The binding site on this Paenibacillus HAD superfamily hydrolase mixes charged side chains with phenylalanines and isoleucines, spread over helices and loops. A binder must cover nonpolar surface while compensating for the water it strips from the neighbouring charges. The binder here is a 113-residue nanobody, numbered sequentially rather than by an antibody scheme. All structures and outcomes are computed, and none is confirmed by experiment.

Target sequence: MTNPEMWDLIKQQYSLAPSVEEIIDYQLNAKIKHLQDIEIFPIRGIPELIDELKIRKIPIAVASSSPRRFIEEVLSKFIITHEFNCIVSGEEVPKGKPAPDVYIEAAKQLNVNPSKCIVLEDSRNGIAAAKAAGMRCIGYVNANSGNQDLSSADFIIQSIDEILTKDLISENGG

Starting nanobody: EVQLVESGGGVVQPGGSLRLSCVASRINVSDYATAWYRQTPGNQRDWLATISISGRTNYADSVKGRFTVSRDNAKNTVYLQMNSLRPEDTALYYCRDSFRGYWGQGTLVTVSS

Here is the predicted structure of the unmutated complex.
């Protein structure tokens, strides 16, 4: 049961005023406040990868299923918001992953051909979205994502540093 | 505990310069990105500049060409050099690191005509 479905059930039981949107916004505000109060760290290797991509002047984007406010708060906490040329939230496109919409929109905002893009993904649905967009996809084995089927990815890595040490970006015509 | 302490604020005339310092304790500034922000009363903190782990810099359009962020690893300090200051630069200035995302206490800059 998703958070919106659970809140619809609670609302019906109490016969009370908040819309589903108001309950979702409250939950998002609570998540943001919790994020601000805890110590979290980016996935090991991501800051170094971003640094190298910016040195090489390769455009980079975030394309995430999360609400824009949450994406921006996470990026702000890691001091990487302004490294990205664009941010696309799945809530800002017609269809979410595994549909390609979020990745097609990211390529559009970057003004690049999807066939020249590479995606870093840790989920089955994300890989499917990337492939449906006509992009190459690096599957990252992430313990925090559970046991995801990454077999549709063009490459599978265990650690982010492999992207640079195995030169996966240059082989893709960077 | 990790702390960032801003200093170097003060009162300057329009067109003047100041250098702000952000001194870190219990972390090395070379291991994390650092960003500068400013805040006027009743407003959100505005991002100004970032220095990355590798020393790359990025600036908001409003300060590009006037402000320079730099890092001195030996002093465990990040600086914000502010040139060609304007009255609208009057604000409380903060630094923030990427280790914990915490804010310093801020240092006040006043540009008075």
């Amino acid at each position: 049961m998703t958070n919106p479905e659970m809140w619809d059930l609670i609302k019906q039981q109490y016969s009370l005023a908040p819309s589903v949107e108001e309950i979702i916004d409250y939950q998002l505000n609570a998540k943001i406040k919790h994020l601000q109060d805890i110590e979290i760290f980016p996935i090991r290797g991501i800051p170094e990868l971003i640094d190298e991509l910016k040195i090489r002047k390769i455009p980079i984007a975030v394309a995430s299923s999360s609400p824009r406010r949450f994406i921006e708060e996470v990026l702000s906490k890691f001091i990487i918001t302004h490294e990205f040329n664009c941010i696309v939230s799945g809530e800002e496109v017609p269809k979410g992953k595994p549909a390609p919409d979020v990745y097609i929109e990211a390529a559009k905002q970057l003004n690049v051909n999807p066939s020249k893009c590479i995606v870093l993904e840790d989920s089955r649905n994300g890989i499917a979205a990337a492939k449906a967009a006509g992009m190459r996809c690096i599957g990252y084995v992430n313990a925090n994502s559970g046991n995801q089927d990454l077999s549709s990815a063009d490459f599978i890595i265990q650690s982010i540093d492999e992207i640079l040490t195995k030169d996966l970006i240059s082989e893709n015509g960077g | 505990e990790v702390q960032l302490v801003e200093s170097g604020g003060g009162v300057v005339q329009p067109g003047g310069s100041l250098r702000l310092s952000c001194v870190a304790s219990r972390i090395n500034v070379s291991d994390y990105a650092t960003a500068w922000y400013r805040q006027t009363p009743g407003n959100q903190r505005d991002w100004l500049a970032t220095i990355s782990i590798s020393g790359r810099t990025n600036y908001a359009d409003s300060v590009k060409g006037r402000f320079t962020v730099s890092r001195d690893n030996a002093k465990n300090t990040v600086y914000l050099q502010m040139n060609s200051l304007r009255p609208e630069d009057t604000a409380l200035y903060y630094c923030r690191d990427s280790f914990r995302g915490y804010w310093g206490q801020g240092t006040l800059v006043t540009v008075s005509s």

In the starting model, CDR2 meets target Asp51, His82 and Glu83, while CDR3 meets target Glu39, Phe41, Ser76, Phe78 and Ile79. Each trial modifies the reference, meaning the best design so far.

## Trial 1: D97R/G101N

For D97R/G101N, the predicted effect on binding is favorable. Binder Asp97 and Gly101 only graze the target, whereas Arg97 forms a salt bridge with target Glu39 and Asn101 hydrogen-bonds to target Lys77. Binder Phe99 also gains a backbone hydrogen bond to target Ile40, although CDR2 loses two hydrogen bonds to target Asp51. The new polar pairings plausibly outweigh these losses, but neither change can be credited alone. Both are carried forward.

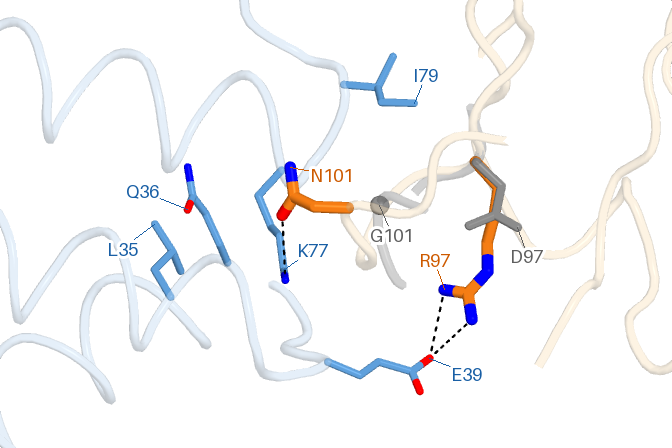
D97R/G101N near target Glu39 and Lys77, with the old binder laid onto the new pose, old side chains in gray, new ones in orange and target residues in blue. In every panel, a dashed line is a polar contact in that particular model; only those that persist from model to model count as bonds in the text.

## Trial 2: S54R/R97K

Modelled in complex with the target, S54R/R97K appears to be a weaker binder. Binder position 54 exchanges a hydrogen bond to target Asp51 for a salt bridge with Glu52. Binder Lys97 fails to keep the bridge to target Glu39, and CDR3 loses two hydrogen bonds while CDR2 gains two elsewhere. The gains apparently fall short of the losses, and the reference stands.

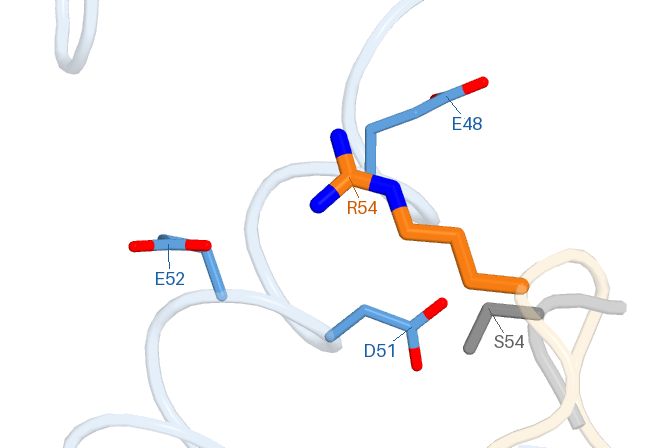
S54R with target Glu48, Asp51 and Glu52.

## Trial 3: F99L

Binding is evaluated for F99L, which is predicted to hurt it. Binder Phe99 rests against target Phe41, Pro42 and Phe78, and its backbone pairs with those of target Ile40 and Lys77. The variant cannot be placed reliably, so its contacts offer no explanation. Branched leucine may disturb the backbone pairing. Phe99 stays.

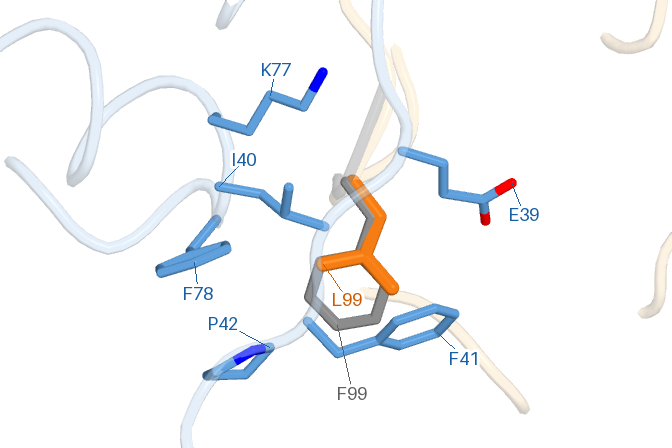
F99L with target Ile40, Phe41, Pro42 and Phe78.

## Trial 4: S52G/R96E

In the computed complex, S52G/R96E binds far less favorably than the reference and is dropped. Binder Ser52 makes little contact, but Arg96 hydrogen-bonds to both the backbone and side chain of target Ser76 and lies against target Ile79. No dependable pose emerges for the variant. A shorter, acidic glutamate could not donate those bonds, though the glycine may also contribute.

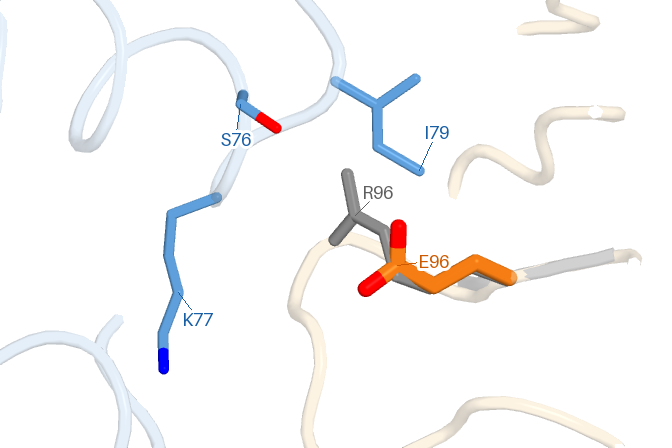
R96E laid onto the earlier design's pose, with target Ser76, Lys77 and Ile79.

## Trial 5: S54A/R97E

Built from the reference, S54A/R97E is predicted to be much the weaker binder and is not kept. Its placement is uncertain, but Ala54 lacks the hydroxyl that bonds to target Asp51, and Glu97 puts an acid where the binder's arginine pairs with target Glu39. Lost bonding and charge repulsion are both plausible causes.

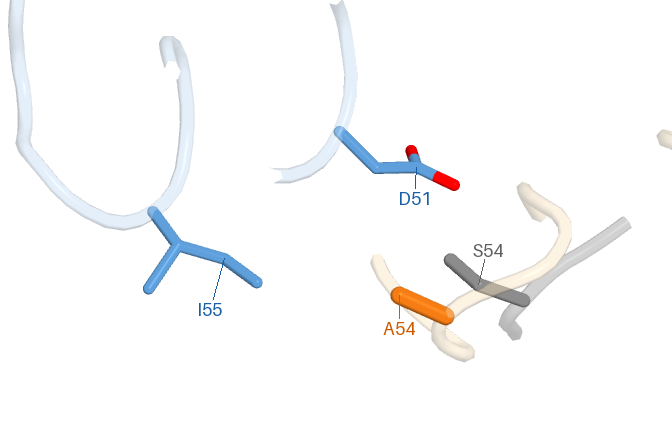
S54A with target Asp51 and Ile55.

## Trial 6: S98I/N101D

In this binder, S98I/N101D sharply reduces predicted binding. In the reference, which stands, Ser98 sits against target Phe78 and Ile79, and Asn101 bonds to target Lys77. The variant has no trustworthy pose. Isoleucine may crowd the interface, and aspartate may be costlier to desolvate than the neutral amide.

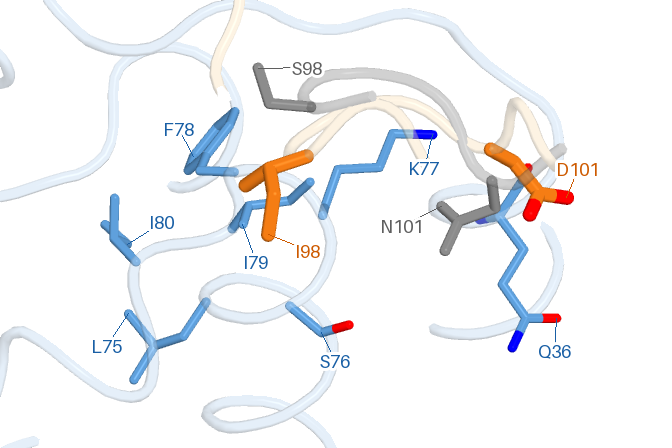
S98I/N101D laid onto the earlier design's pose, with target Gln36, Lys77, Phe78 and Ile79.

## Trial 7: S98Y

For S98Y, the computed verdict on binding is strongly unfavorable. Target Phe78 and Ile79 might seem good partners for an aromatic ring, yet the variant finds no well-defined position. This single change suggests that binder Ser98 occupies a space too tight for tyrosine. Serine is retained.

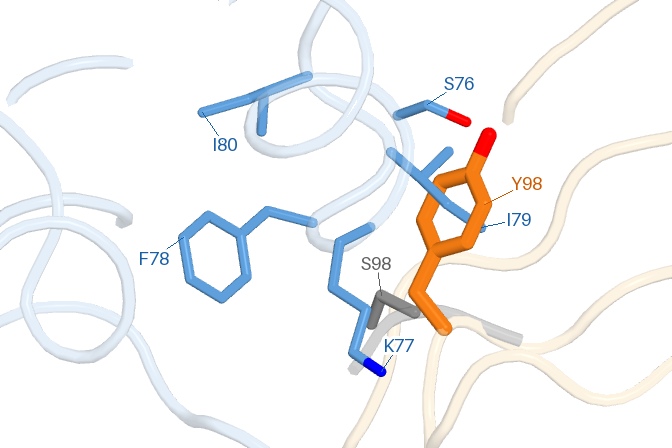
S98Y laid onto the earlier design's pose, with target Phe78 and Ile79.

## Trial 8: R56H/F99L

Modelled with the target, R56H/F99L appears to be a far weaker binder and is set aside. Binder Arg56 bridges target Asp51 and Glu83, which a shorter, mostly neutral histidine is unlikely to do. The variant's contacts are unresolved, but the loss exceeds that of F99L alone, suggesting that the arginine matters.

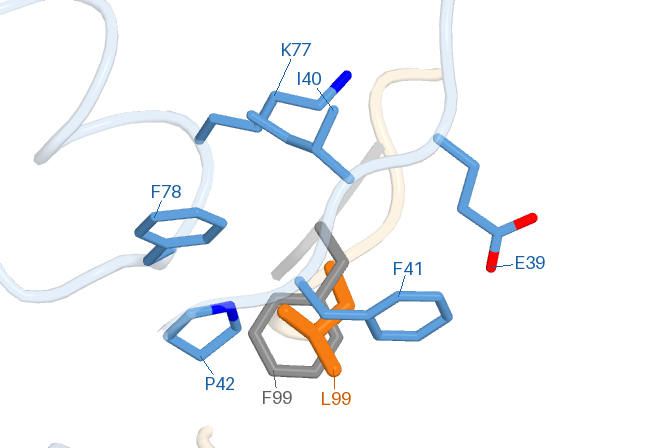
F99L with target Phe41, Pro42, Lys77 and Phe78.

## Trial 9: S52H/N58S

Binding is evaluated for S52H/N58S, which is predicted to help it greatly. Binder Ser52 and Asn58 only brush the target, whereas His52 and Ser58 both hydrogen-bond to target Glu83, with the histidine also packing against it. Binder Ala33 loses contact with target Ile79. Surrounding the carboxylate with donors probably explains the gain, although the two contributions cannot be separated. This variant becomes the reference.

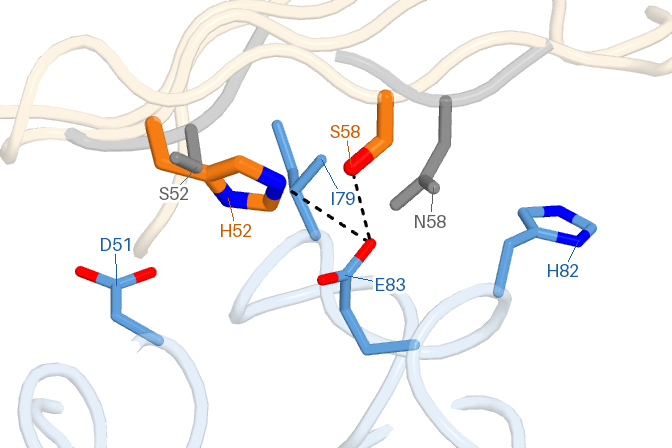
S52H/N58S with target Asp51, His82 and Glu83.

## Trial 10: Y32K

In the modelled complex, Y32K binds far less favorably than the reference. Binder Tyr32 scarcely reaches target Glu39, while Lys32 forms a salt bridge with it. However, binder Arg97 loses its own bridge to that glutamate, Arg96 loses a hydrogen bond to target Ser76, and Arg56 loses packing against target Asp51. The lysine seems to compete for an acid that already has a partner, and it is not kept.

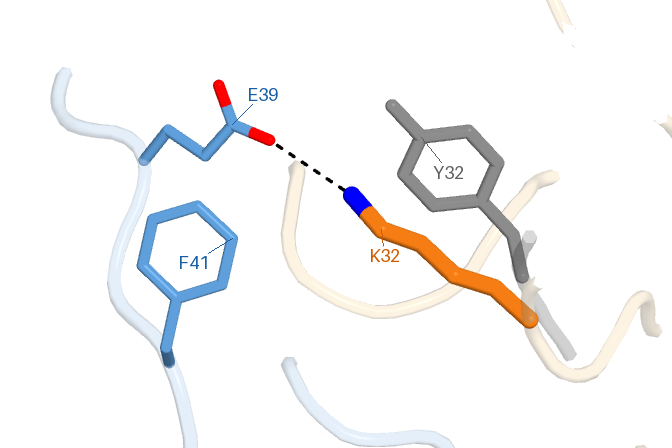
Y32K with target Glu39 and Phe41.

## Trial 11: H52A/S98L

Derived from the reference, H52A/S98L is expected to be by far the weaker binder and is discarded. Alanine removes the binder imidazole that engages target Glu83, and leucine adds bulk beside target Phe78 and Ile79. Either could be responsible, and the modelled arrangement is too uncertain to say more.

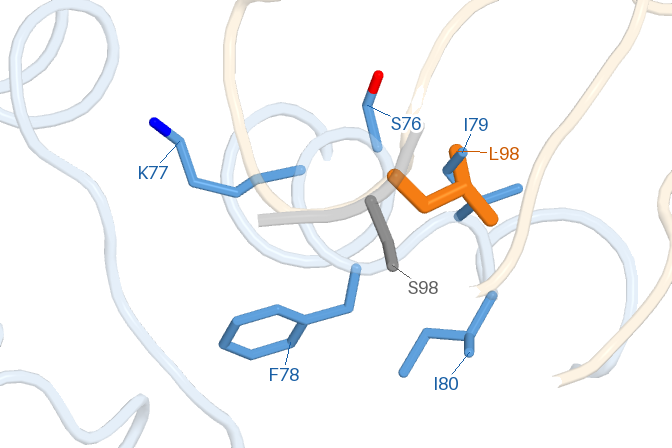
S98L laid onto the earlier design's pose, with target Lys77, Phe78 and Ile79.

## Trial 12: R97K

In this binder, R97K greatly reduces predicted binding. Despite keeping the charge, binder Lys97 loses the salt bridge to target Glu39 and merely skims Ile79. The hydrogen bond from binder Asn101 to target Lys77 also disappears, as in trial 2. Arginine's longer reach and forked guanidinium group probably matter here, and it remains in place.

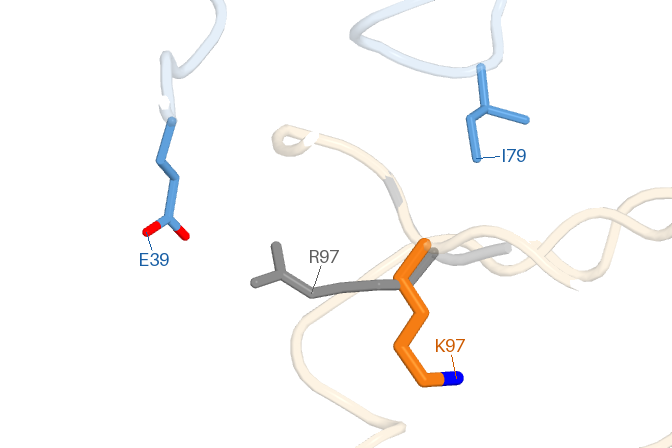
R97K with target Glu39 and Ile79.

## Trial 13: F99G

For F99G, the predicted verdict on binding is favorable. Binder Gly99 gives up the ring's contacts with target Phe41, Pro42 and Phe78 but keeps both backbone hydrogen bonds, to target Ile40 and Lys77. Binder Tyr32 now lies against target Phe41. Position 99 thus seems to work mainly through its backbone, whose geometry glycine may ease, phenylalanine tolerate and leucine disturb. The change is carried forward.

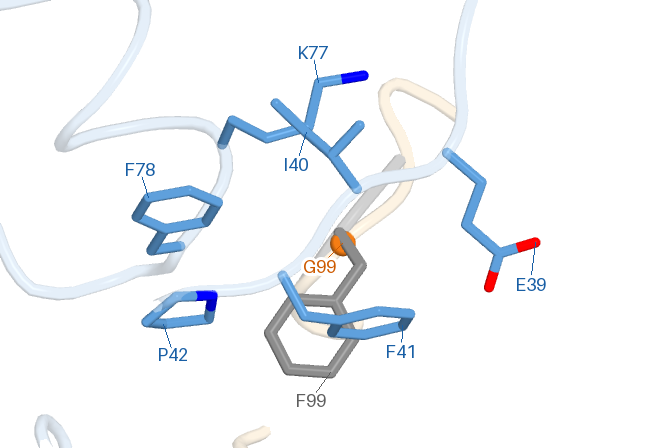
F99G with target Ile40, Phe41, Pro42 and Lys77.

## Trial 14: S98L

Modelled against the target, S98L appears to be a much weaker binder. Serine's fit against target Phe78 and Ile79 gives way to a complex with no reliable geometry. With leucine now tested alone, crowding is an inference that fits every replacement tried at binder position 98. The reference is unchanged.

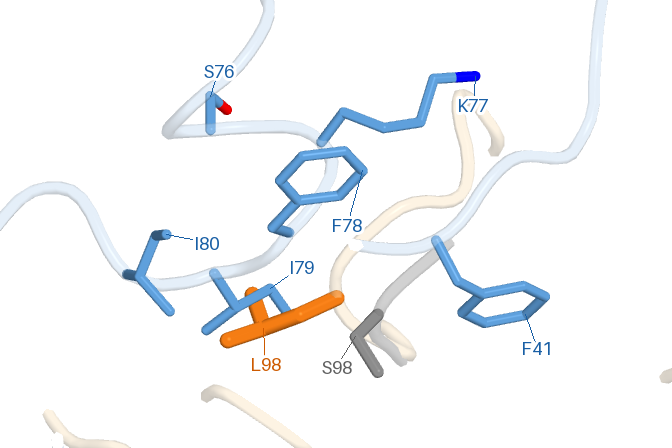
S98L laid onto the earlier design's pose, with target Phe41, Phe78 and Ile79.

## Trial 15: S54Y/R97F

Binding is evaluated for S54Y/R97F, which is predicted to hurt it severely. Binder Tyr54 hydrogen-bonds to target Glu48 instead of Asp51, and binder Phe97 cannot form the salt bridge to target Glu39. Binder Arg100 takes over that bridge, but Gly99 loses its backbone bond to target Ile40. Reaching the acid from another position may distort the loop, although the tyrosine could share the blame. Neither change is kept.

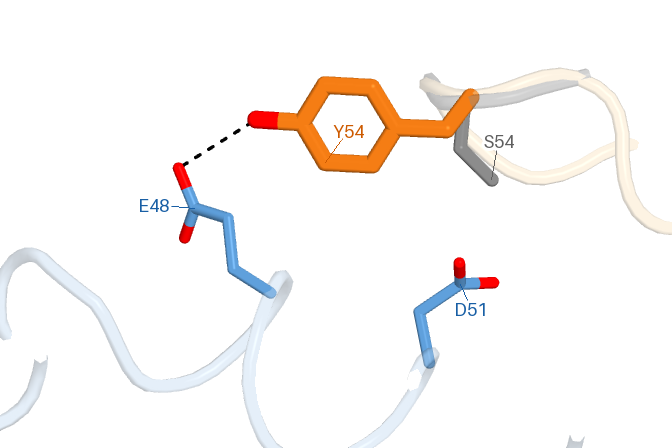
S54Y with target Glu48 and Asp51.

## What the predictions favor

The best design is that of trial 13, which carries S52H/N58S/D97R/F99G/G101N. It is predicted to bind far better than the starting nanobody, and its interface is modelled with confidence.

Final nanobody: EVQLVESGGGVVQPGGSLRLSCVASRINVSDYATAWYRQTPGNQRDWLATIHISGRTSYADSVKGRFTVSRDNAKNTVYLQMNSLRPEDTALYYCRRSGRNYWGQGTLVTVSS

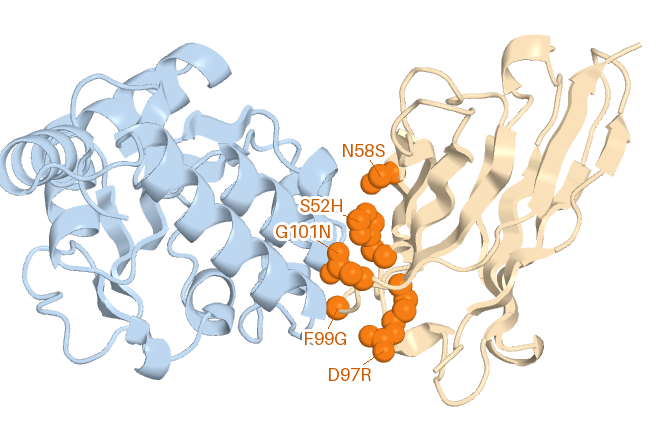
The final complex, with the target in pale blue, the binder in pale orange and side chains that differ from the start as orange spheres.

In CDR2, the predictions favor hydrogen-bond donors and positive charge around two target acids. Binder His52 and Ser58 engage target Glu83, binder Ser54 engages target Asp51, and binder Arg56 bridges both. These positions are tested only in paired changes, so their individual importance is less certain.

In CDR3, the predictions favor Arg96 facing target Ser76, Arg97 facing target Glu39, and neutral Asn101 facing target Lys77. Between them, small residues are preferred: serine at 98 against target Phe78 and Ile79, and glycine at 99 for backbone pairing. Further packing comes from binder Tyr32 on target Phe41, binder Ala35 and Thr50 on target Ile79, and binder Trp47 on target His82.

The models disfavor bulk at binder position 98, leucine at 99, a competing lysine at 32, and even the conservative lysine at 97. Variants with acids at 96, 97 or 101 also fare poorly, though each carries a second change. At this site, a new contact is best judged alongside the bonds it displaces.